# Designing an antibody against a DUF6894 protein

How does an antibody grip a surface that mixes charge with grease? The target, a DUF6894 domain-containing protein from Aurantimonas, presents a site where acids and arginines lie among phenylalanines, leucines and exposed backbone. A binder has to cover the oily parts while finding partners for the polar groups it buries. All structures and binding effects here are computed, not measured.

Target sequence: MARFFFNLHDGVDLPDNVGSEHSDMAGVRGEAVAFLTERVRGNLLDKKDHAAWLLSVTDESKNTVLTLTFSAALQVTSEGLGA

Starting antibody variable domains: VH: DVQLQESGPGLVKPSQSLSLTCTVTGYSIAQFRHQNWIRQFPGNKLEWMGYIYSESNTNYNPSLKSRISITRDTSKNQFFLQLNSVTTEDTATYYCAIDDFGKSYWGQGTLVTVSA VL: DIVLTQSPTIMSVSPGEKVTLTCSASSSVSEYGLYWYQQKPGSSPKVWIYSASNLASGVPARFSGSGSGTSYSLTISSMEAEDAASYFCLQNYHSPWTFGGGTKLELK

Backbone model:
């Protein structure tokens, strides 16, 4: 078990001072994906047209072990729905 | 201005289940990693019960693992505690709490008494 | 489980005195996961110091935190009446998260 810190940038730097314990990188990846997808889902449901997120996962030595970047741009067009 | 409010019955009989709801306003709980339940016993001792950070990802205090369930409903912005097979030793003030990157938000607490 | 010991359970201090509250861990914890909470009667605990030494928003500058490993402390440079409260340490670095037993700080 080692501790990993899930640091977020969504226009503002949000360092993770708590972290969570994981036994392997599959668990780290699972938490990173779960967390980021929930934030993306919430923002898109709040009708934002564009958003970008960077999640940087670090270990106790401050080495980055995983990055996850997501950006979304929503555009509604009648041609996209009818054609 | 994130606010948390606990709700549920204040009295539970031994051997039954304790069920509490935390209602969050001012921010979506999906934007927080850890939604916690903490209790404070008579005499002021605090015990961390566990947290949830997604629908299938929880971390429980081993002392409660066989009896505790934490769930959430992000569409209602609520998370829940269920504690099974309660005894009088489970009488405490129950708090819900969440972290937001160096900030900590707690509810007011709700007293739950376990008595015949 | 990591046991956090705060002793004594009650401490009486005169106004203007320096106060040092201690939190001893049964095994080493990272300062990242060492928090202090203040609780007044009838209220929920409030984070006071996070990551051993960082003051939470709104905490007066007379407060400070320090420590590493198994020994941590919260210091008030000059006791004021509003500082009378119970203070709890928390470690959230190793599961399960554990709290100290608290020290009730009273004004003499």
């Amino acid at each position: 078990m080692a501790r990993f810190f899930f640091n977020l940038h969504d226009g503002v730097d949000l360092p993770d001072n708590v972290g969570s314990e994981h036994s392997d990188m599959a668990g780290v990846r699972g938490e990173a994906v779960a967390f980021l997808t929930e934030r993306v889902r919430g923002n898109l449901l709040d009708k934002k047209d564009h958003a970008a997120w960077l999640l940087s996962v670090t270990d106790e030595s401050k080495n980055t072990v995983l990055t996850l970047t997501f950006s979304a741009a929503l555009q509604v067009t009648s041609e996209g729905l009818g054609a | 201005d994130v606010q948390l409010q606990e709700s549920g019955p204040g009295l539970v009989k031994p051997s039954q289940s304790l069920s509490l709801t935390c209602t969050v306003t001012g921010y979506s709980i999906a934007q927080f990693r850890h939604q916690n339940w903490i209790r404070q016993f008579p005499g002021n001792k605090l015990e961390w019960m566990g947290y949830i950070y997604s629908e299938s990802n929880t971390n429980y205090n081993p002392s409660l693992k066989s009896r505790i369930s934490i769930t959430r409903d992000t569409s209602k912005n609520q998370f829940f505690l269920q504690l099974n097979s309660v005894t009088t030793e489970d009488t405490a003030t129950y708090y819900c709490a969440i972290d937001d990157f160096g900030k900590s938000y707690w509810g007011q607490g709700t007293l739950v008494t376990v008595s015949a | 489980d990591i046991v956090l010991t705060q002793s004594p359970t009650i401490m009486s201090v005169s106004p203007g005195e320096k106060v040092t509250l201690t939190c001893s861990a049964s095994s080493s914890v990272s300062e990242y996961g060492l928090y202090w909470y203040q609780q007044k009667p009838g209220s929920s605990p409030k984070v006071w110091i996070y990551s051993a030494s960082n003051l939470a928003s709104g905490v007066p500058a007379r407060f400070s935190g320090s420590g590493s490993g198994t020994s941590y402390s919260l210091t008030i440079s000059s006791m004021e009446a509003e500082d009378a409260a119970s203070y709890f340490c928390l470690q959230n670095y190793h599961s399960p998260w554990t709290f100290g037993g608290g020290t009730k700080l009273e004004l003499k």

Numbering runs sequentially along each chain. Antibody residues are marked heavy or light, and all others belong to the target. Each design is compared with the template, the best design so far.

1. Is heavy S28→F + Y53→T, in CDR-H1 and CDR-H2, worth ordering? Yes, predicted binding improves. Heavy S28 has no steady contact, whereas phenylalanine rests against R41. Heavy Y53 packs against E31, and the smaller threonine hydrogen-bonds to it instead. Heavy S54 also reaches E31 and A34, and heavy H34 bonds to the G19 backbone. Neither replacement can take sole credit, and both enter the template.

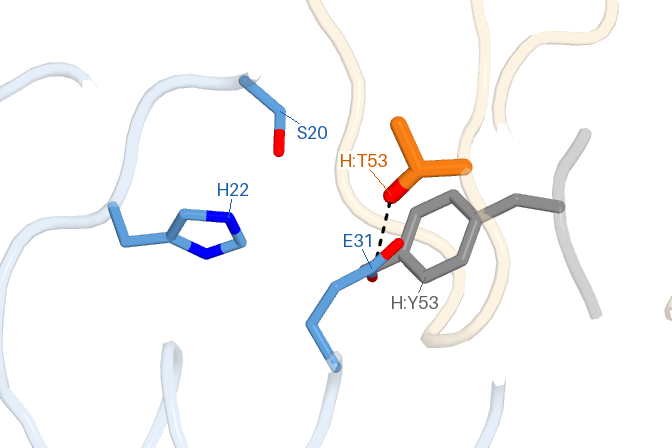
Heavy Y53→T near target S20, H22 and E31, with the old side chain gray, the new one orange and target residues blue. Dashes in these pictures mark polar contacts in a single prediction; a bond that most other predictions lack is treated as absent in the text.

2. Would you expect heavy Q31→D, in CDR-H1, to loosen the hold? Yes, the predicted hold is far looser. Glutamine lies against R39 and bonds to it through its own backbone. With aspartate, no reliable bound structure emerges. An acid might seem a natural partner for arginine, but this short one may be costly to bury so near E38.

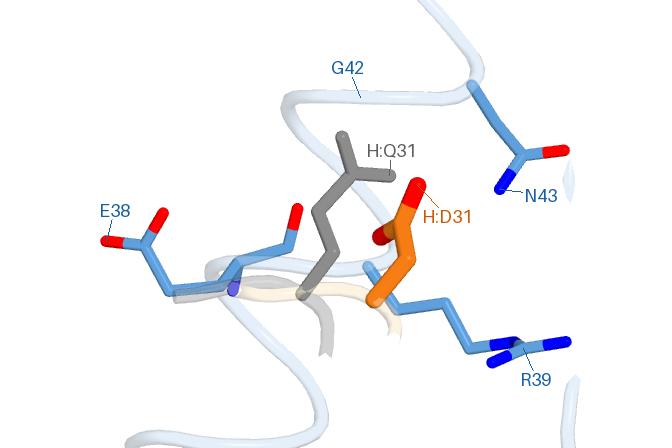
Heavy Q31→D beside target E38, R39, G42 and N43.

3. What does heavy F28→Y do to affinity? It leaves predicted affinity about unchanged. Phenylalanine packs against R41, while tyrosine finds no lasting contact, which suggests that this contact alone contributes little. The template keeps phenylalanine.

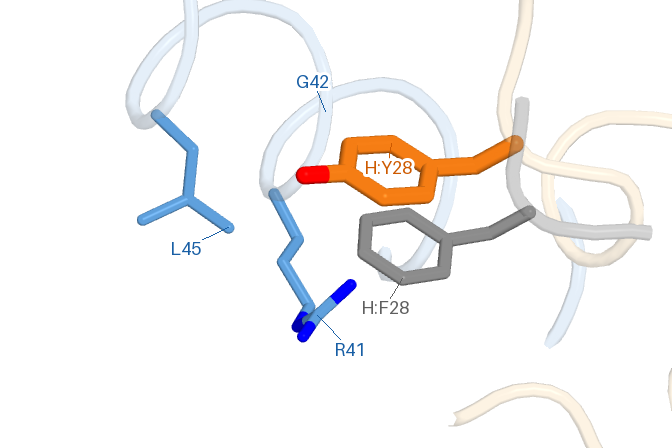
Heavy F28→Y near target R41, G42 and L45.

4. Does light N92→M, in CDR-L3, bind better or worse than the template? Better, by prediction. Asparagine only grazes R3 and V18, but methionine settles against V18, and heavy Q31 gains contact with E38. A flexible, nonpolar side chain probably suits the valine better than an amide does. Methionine is carried forward.

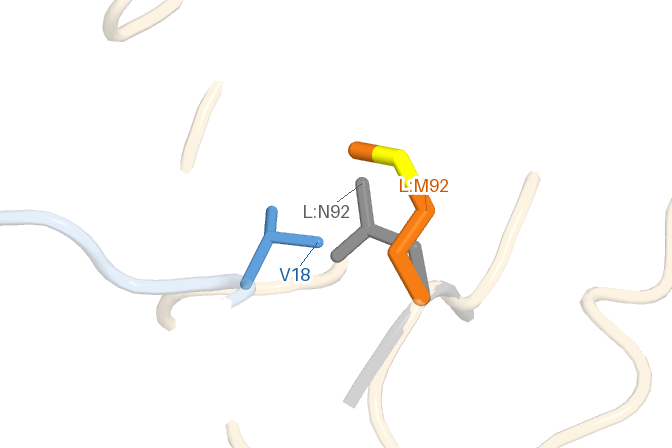
Light N92→M beside target V18.

5. Would heavy N59→Y, in CDR-H2, weaken the grip? Yes, the modelled grip weakens. Asparagine has no consistent partner, and tyrosine adds packing on E21. However, heavy E55 now sits close to E31, and repulsion between the two acids may outweigh the new contact. Asparagine stays.

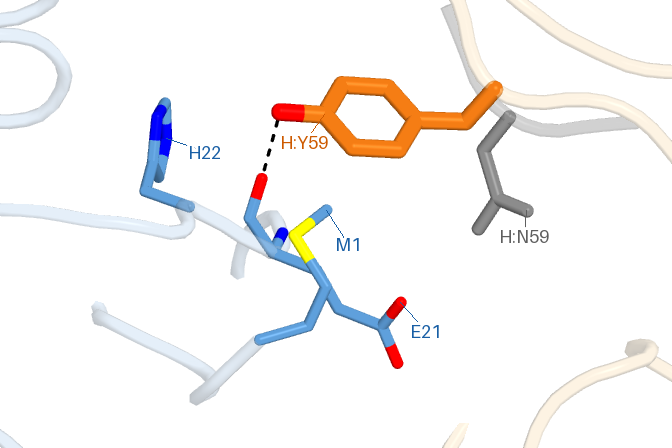
Heavy N59→Y near target M1, E21 and H22.

6. How does affinity respond to light Y32→F, in CDR-L1? Computed affinity stays about level. Both rings lie against N17 in a target loop, so the hydroxyl appears dispensable. The template retains tyrosine.

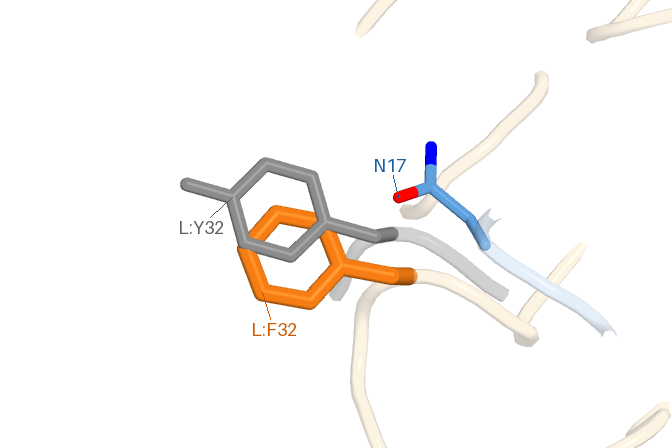
Light Y32→F beside target N17.

7. Should we order heavy F101→Y, in CDR-H3? Yes, it is predicted to bind better. Phenylalanine nestles among L8, L14, P15, D16, F35 and R39. Tyrosine keeps all of those contacts and adds a hydrogen bond to the backbone of F6. The hydroxyl likely helps because it finds a polar partner within a largely oily pocket. It joins the template.

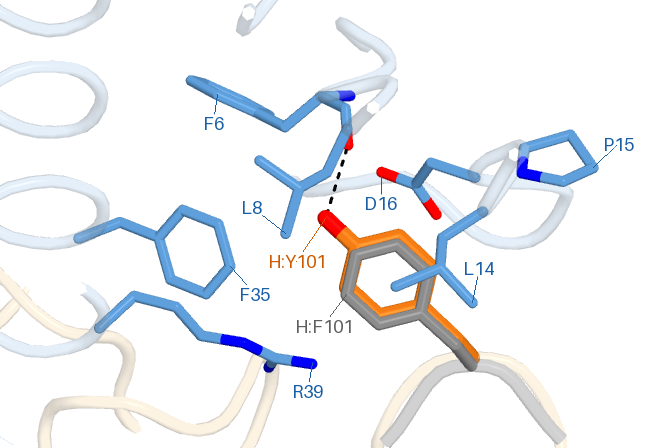
Heavy F101→Y among target F6, L8, L14, P15, D16, F35 and R39.

8. Does heavy S54→W, in CDR-H2, loosen the hold? Yes, and the predicted loss is large. Serine fits against A34 and F35 while its backbone bonds to E31. Tryptophan touches all three but loses that bond. Heavy E55 also loses its backbone bond to E31 and its contact with G30, and heavy Y51 leaves S20. Although light Y93 gains contact with F5, the bulky ring seems to pry CDR-H2 off the helix. Serine remains.

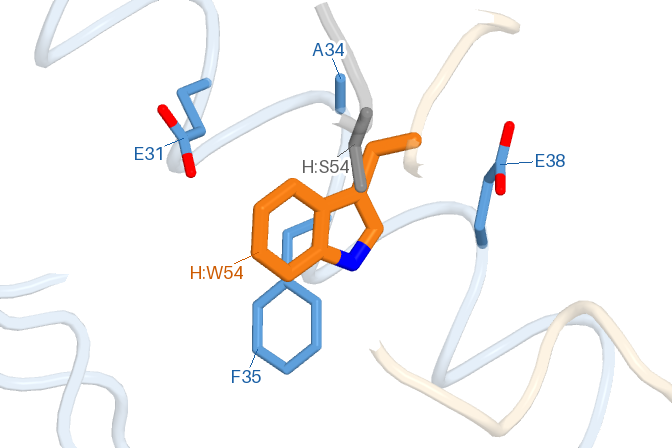
Heavy S54→W against target E31, A34, F35 and E38.

9. What happens to affinity with heavy Q31→Y? Very little, in the prediction. Tyrosine preserves the backbone bond to R39, trades packing on E38 for G42, and adds hydrogen bonds to R39 and N43. Heavy Y27 gains bonds to G42 and D46. Meanwhile heavy E55 and N57 lose their bonds to E31, so gains in one loop may cancel losses in another. Glutamine stays.

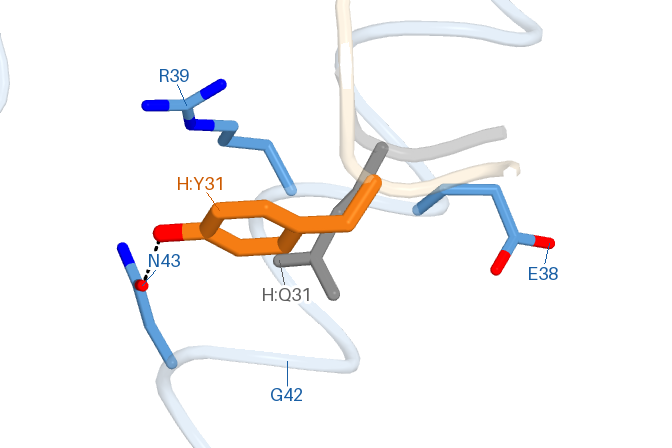
Heavy Q31→Y near target E38, R39, G42 and N43.

10. Is heavy E55→M, in CDR-H2, a better or worse binder? Worse, as predicted binding drops. Methionine removes a negative charge near E31 and keeps glutamate's packing on G30, E31 and A34, along with the backbone bond to E31. Elsewhere, heavy Y101 loses contact with R39, but the contacts offer no clear explanation. The template is unchanged.

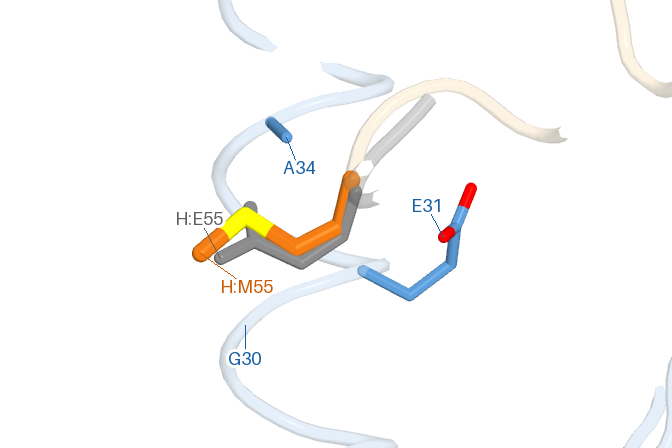
Heavy E55→M beside target G30, E31 and A34.

11. Would you expect heavy Y51→T + E55→H to slacken the grip? No, the computed grip is much the same. Threonine gives up tyrosine's contact with S20 and its bond to the E21 backbone, and histidine touches only G30. Heavy N57 lets go of E31, and heavy F28 of G42 and L45. Heavy N57 and N59 now bond to the E21 backbone, which may compensate. Neither replacement is kept.

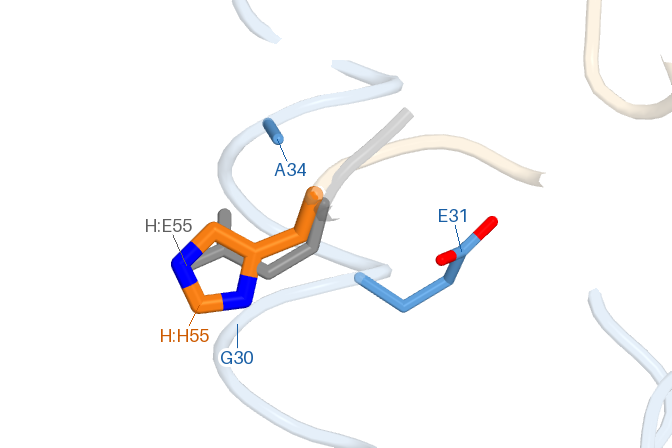
Heavy E55→H near target G30, E31 and A34.

12. What does heavy R33→G + light Y93→R, in CDR-H1 and CDR-L3, do to affinity? It lowers predicted affinity sharply. Heavy R33 forms salt bridges with D16 and E31, bonds to S20 and packs against F6 and F35, while light Y93 bonds to R3 through its backbone. The new design has no dependable bound arrangement. Glycine cannot do the arginine's work, and the new arginine may repel R3, but the two effects cannot be separated. Both are discarded.

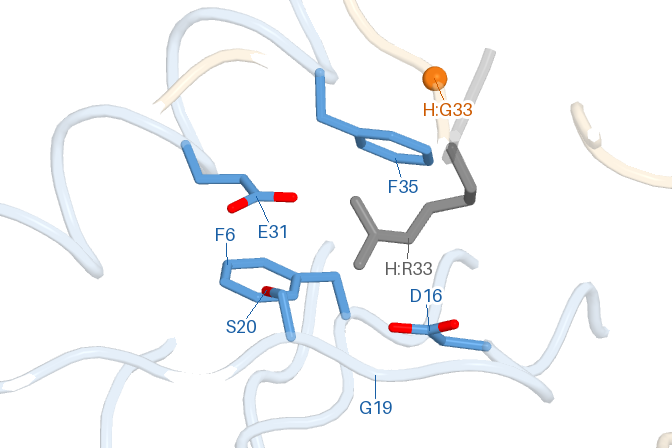
Heavy R33→G among target F6, D16, G19, S20, E31 and F35.

13. Is heavy E55→S + N57→A, both in CDR-H2, one to order? Yes, modelled binding improves. Serine keeps glutamate's backbone bond to E31 and adds a side-chain bond, while giving up G30 and A34. Alanine sheds asparagine's contact with H22 and its bond to E31, and only brushes the target. Since methionine at heavy 55 fares worse, removing the charge seems insufficient by itself. A small hydrogen-bond donor may suit E31, though alanine could contribute too. Both enter the template.

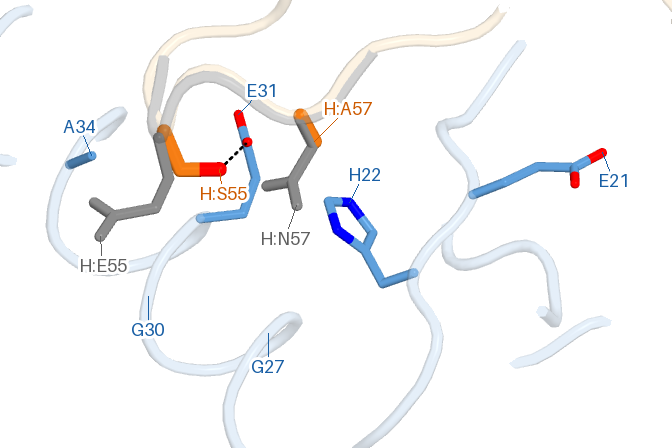
Heavy E55→S + N57→A near target E21, H22, G27, G30, E31 and A34.

14. Does heavy Q31→Y loosen the hold of this updated template? No, the predicted hold is about the same. Tyrosine again keeps the backbone bond to R39, swaps E38 for G42 and bonds to N43, while heavy Y27 reaches G42 and D46. This time the bonds to E31 survive, so the added contacts may simply be worth little. Glutamine is retained.

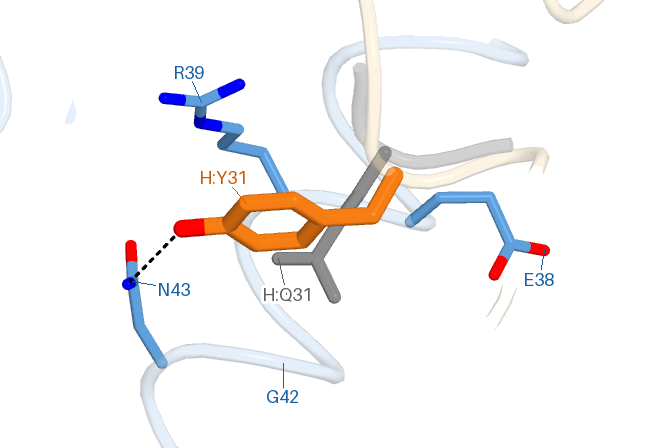
Heavy Q31→Y in the updated template, near target E38, R39, G42 and N43.

15. Where does heavy R33→V + Y101→S leave affinity? Far lower, by prediction. Valine cannot make arginine's salt bridges to D16 and E31, and serine is too small to fill tyrosine's pocket among L14, P15 and F35. No convincing complex forms, and the blame cannot be divided between them. The template stands.

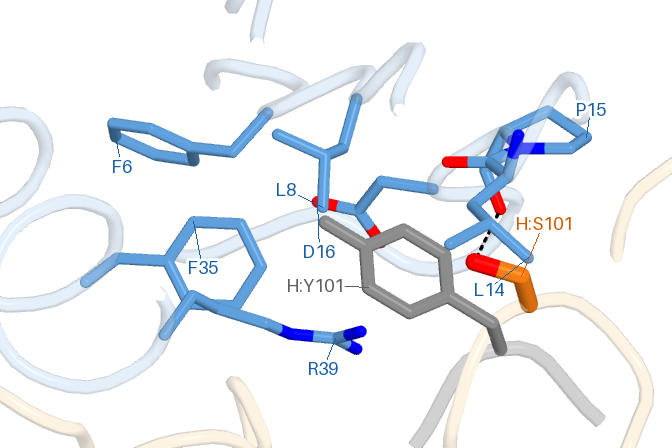
Heavy Y101→S among target F6, L8, L14, P15, D16, F35 and R39.

16. Does heavy Q31→W + D100→H, in CDR-H1 and CDR-H3, bind better or worse? Much worse, in the computed comparison. Tryptophan spreads over E38, R39, G42 and N43 and bonds to the E38 backbone, but loses glutamine's backbone bond to R39. Histidine hardly reaches R39, where aspartate forms a salt bridge, and heavy Y101 also loses touch with it. Leaving R39 with fewer partners is a plausible cause, though neither replacement is isolated. Neither is adopted.

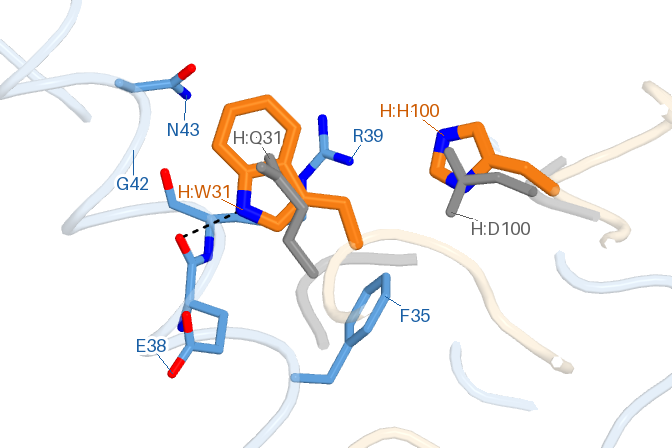
Heavy Q31→W + D100→H near target F35, E38, R39, G42 and N43.

The best design overall is design 13, which carries heavy S28→F + Y53→T + E55→S + N57→A + F101→Y and light N92→M. It is predicted to bind far better than the starting antibody, with a confidently modelled interface.

Final sequence: VH: DVQLQESGPGLVKPSQSLSLTCTVTGYFIAQFRHQNWIRQFPGNKLEWMGYITSSSATNYNPSLKSRISITRDTSKNQFFLQLNSVTTEDTATYYCAIDDYGKSYWGQGTLVTVSA VL: DIVLTQSPTIMSVSPGEKVTLTCSASSSVSEYGLYWYQQKPGSSPKVWIYSASNLASGVPARFSGSGSGTSYSLTISSMEAEDAASYFCLQMYHSPWTFGGGTKLELK

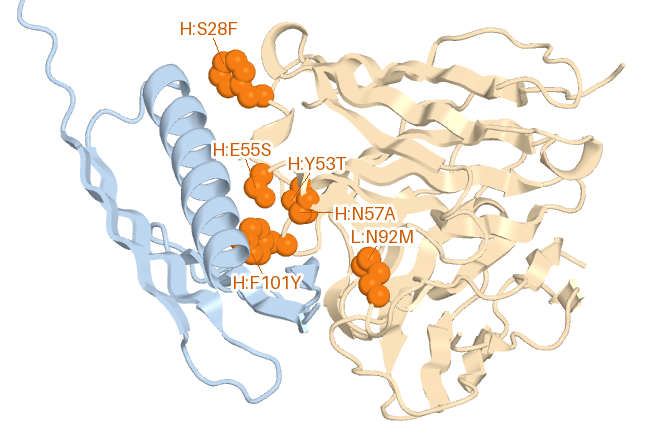
The final complex, with the target pale blue, the antibody pale orange and side chains that differ from the start as orange spheres.

So what does this target want? The predictions favor a core of heavy R33, bridging D16 and E31, and heavy Y101, filling the pocket by F35 and bonding to the F6 backbone. Along the helix at E31, they favor small hydroxyl side chains at heavy 53, 54 and 55, with alanine at heavy 57, although several of these arrive in pairs. R39 appears best served by aspartate at heavy 100 and a neutral residue at heavy 31, glutamine or tyrosine, that preserves the backbone bond. V18 favors a nonpolar neighbor such as methionine at light 92. At heavy 28 and light 32, phenylalanine and tyrosine do about equally well.

The same predictions argue against an acid at heavy 31, a bulky ring at heavy 54, methionine at heavy 55, tyrosine at heavy 59, and designs that give up the salt bridges of heavy R33 or D100. Extra contacts seem to help little here unless the existing bonds to E31 and R39 stay intact, and even then they promise no gain.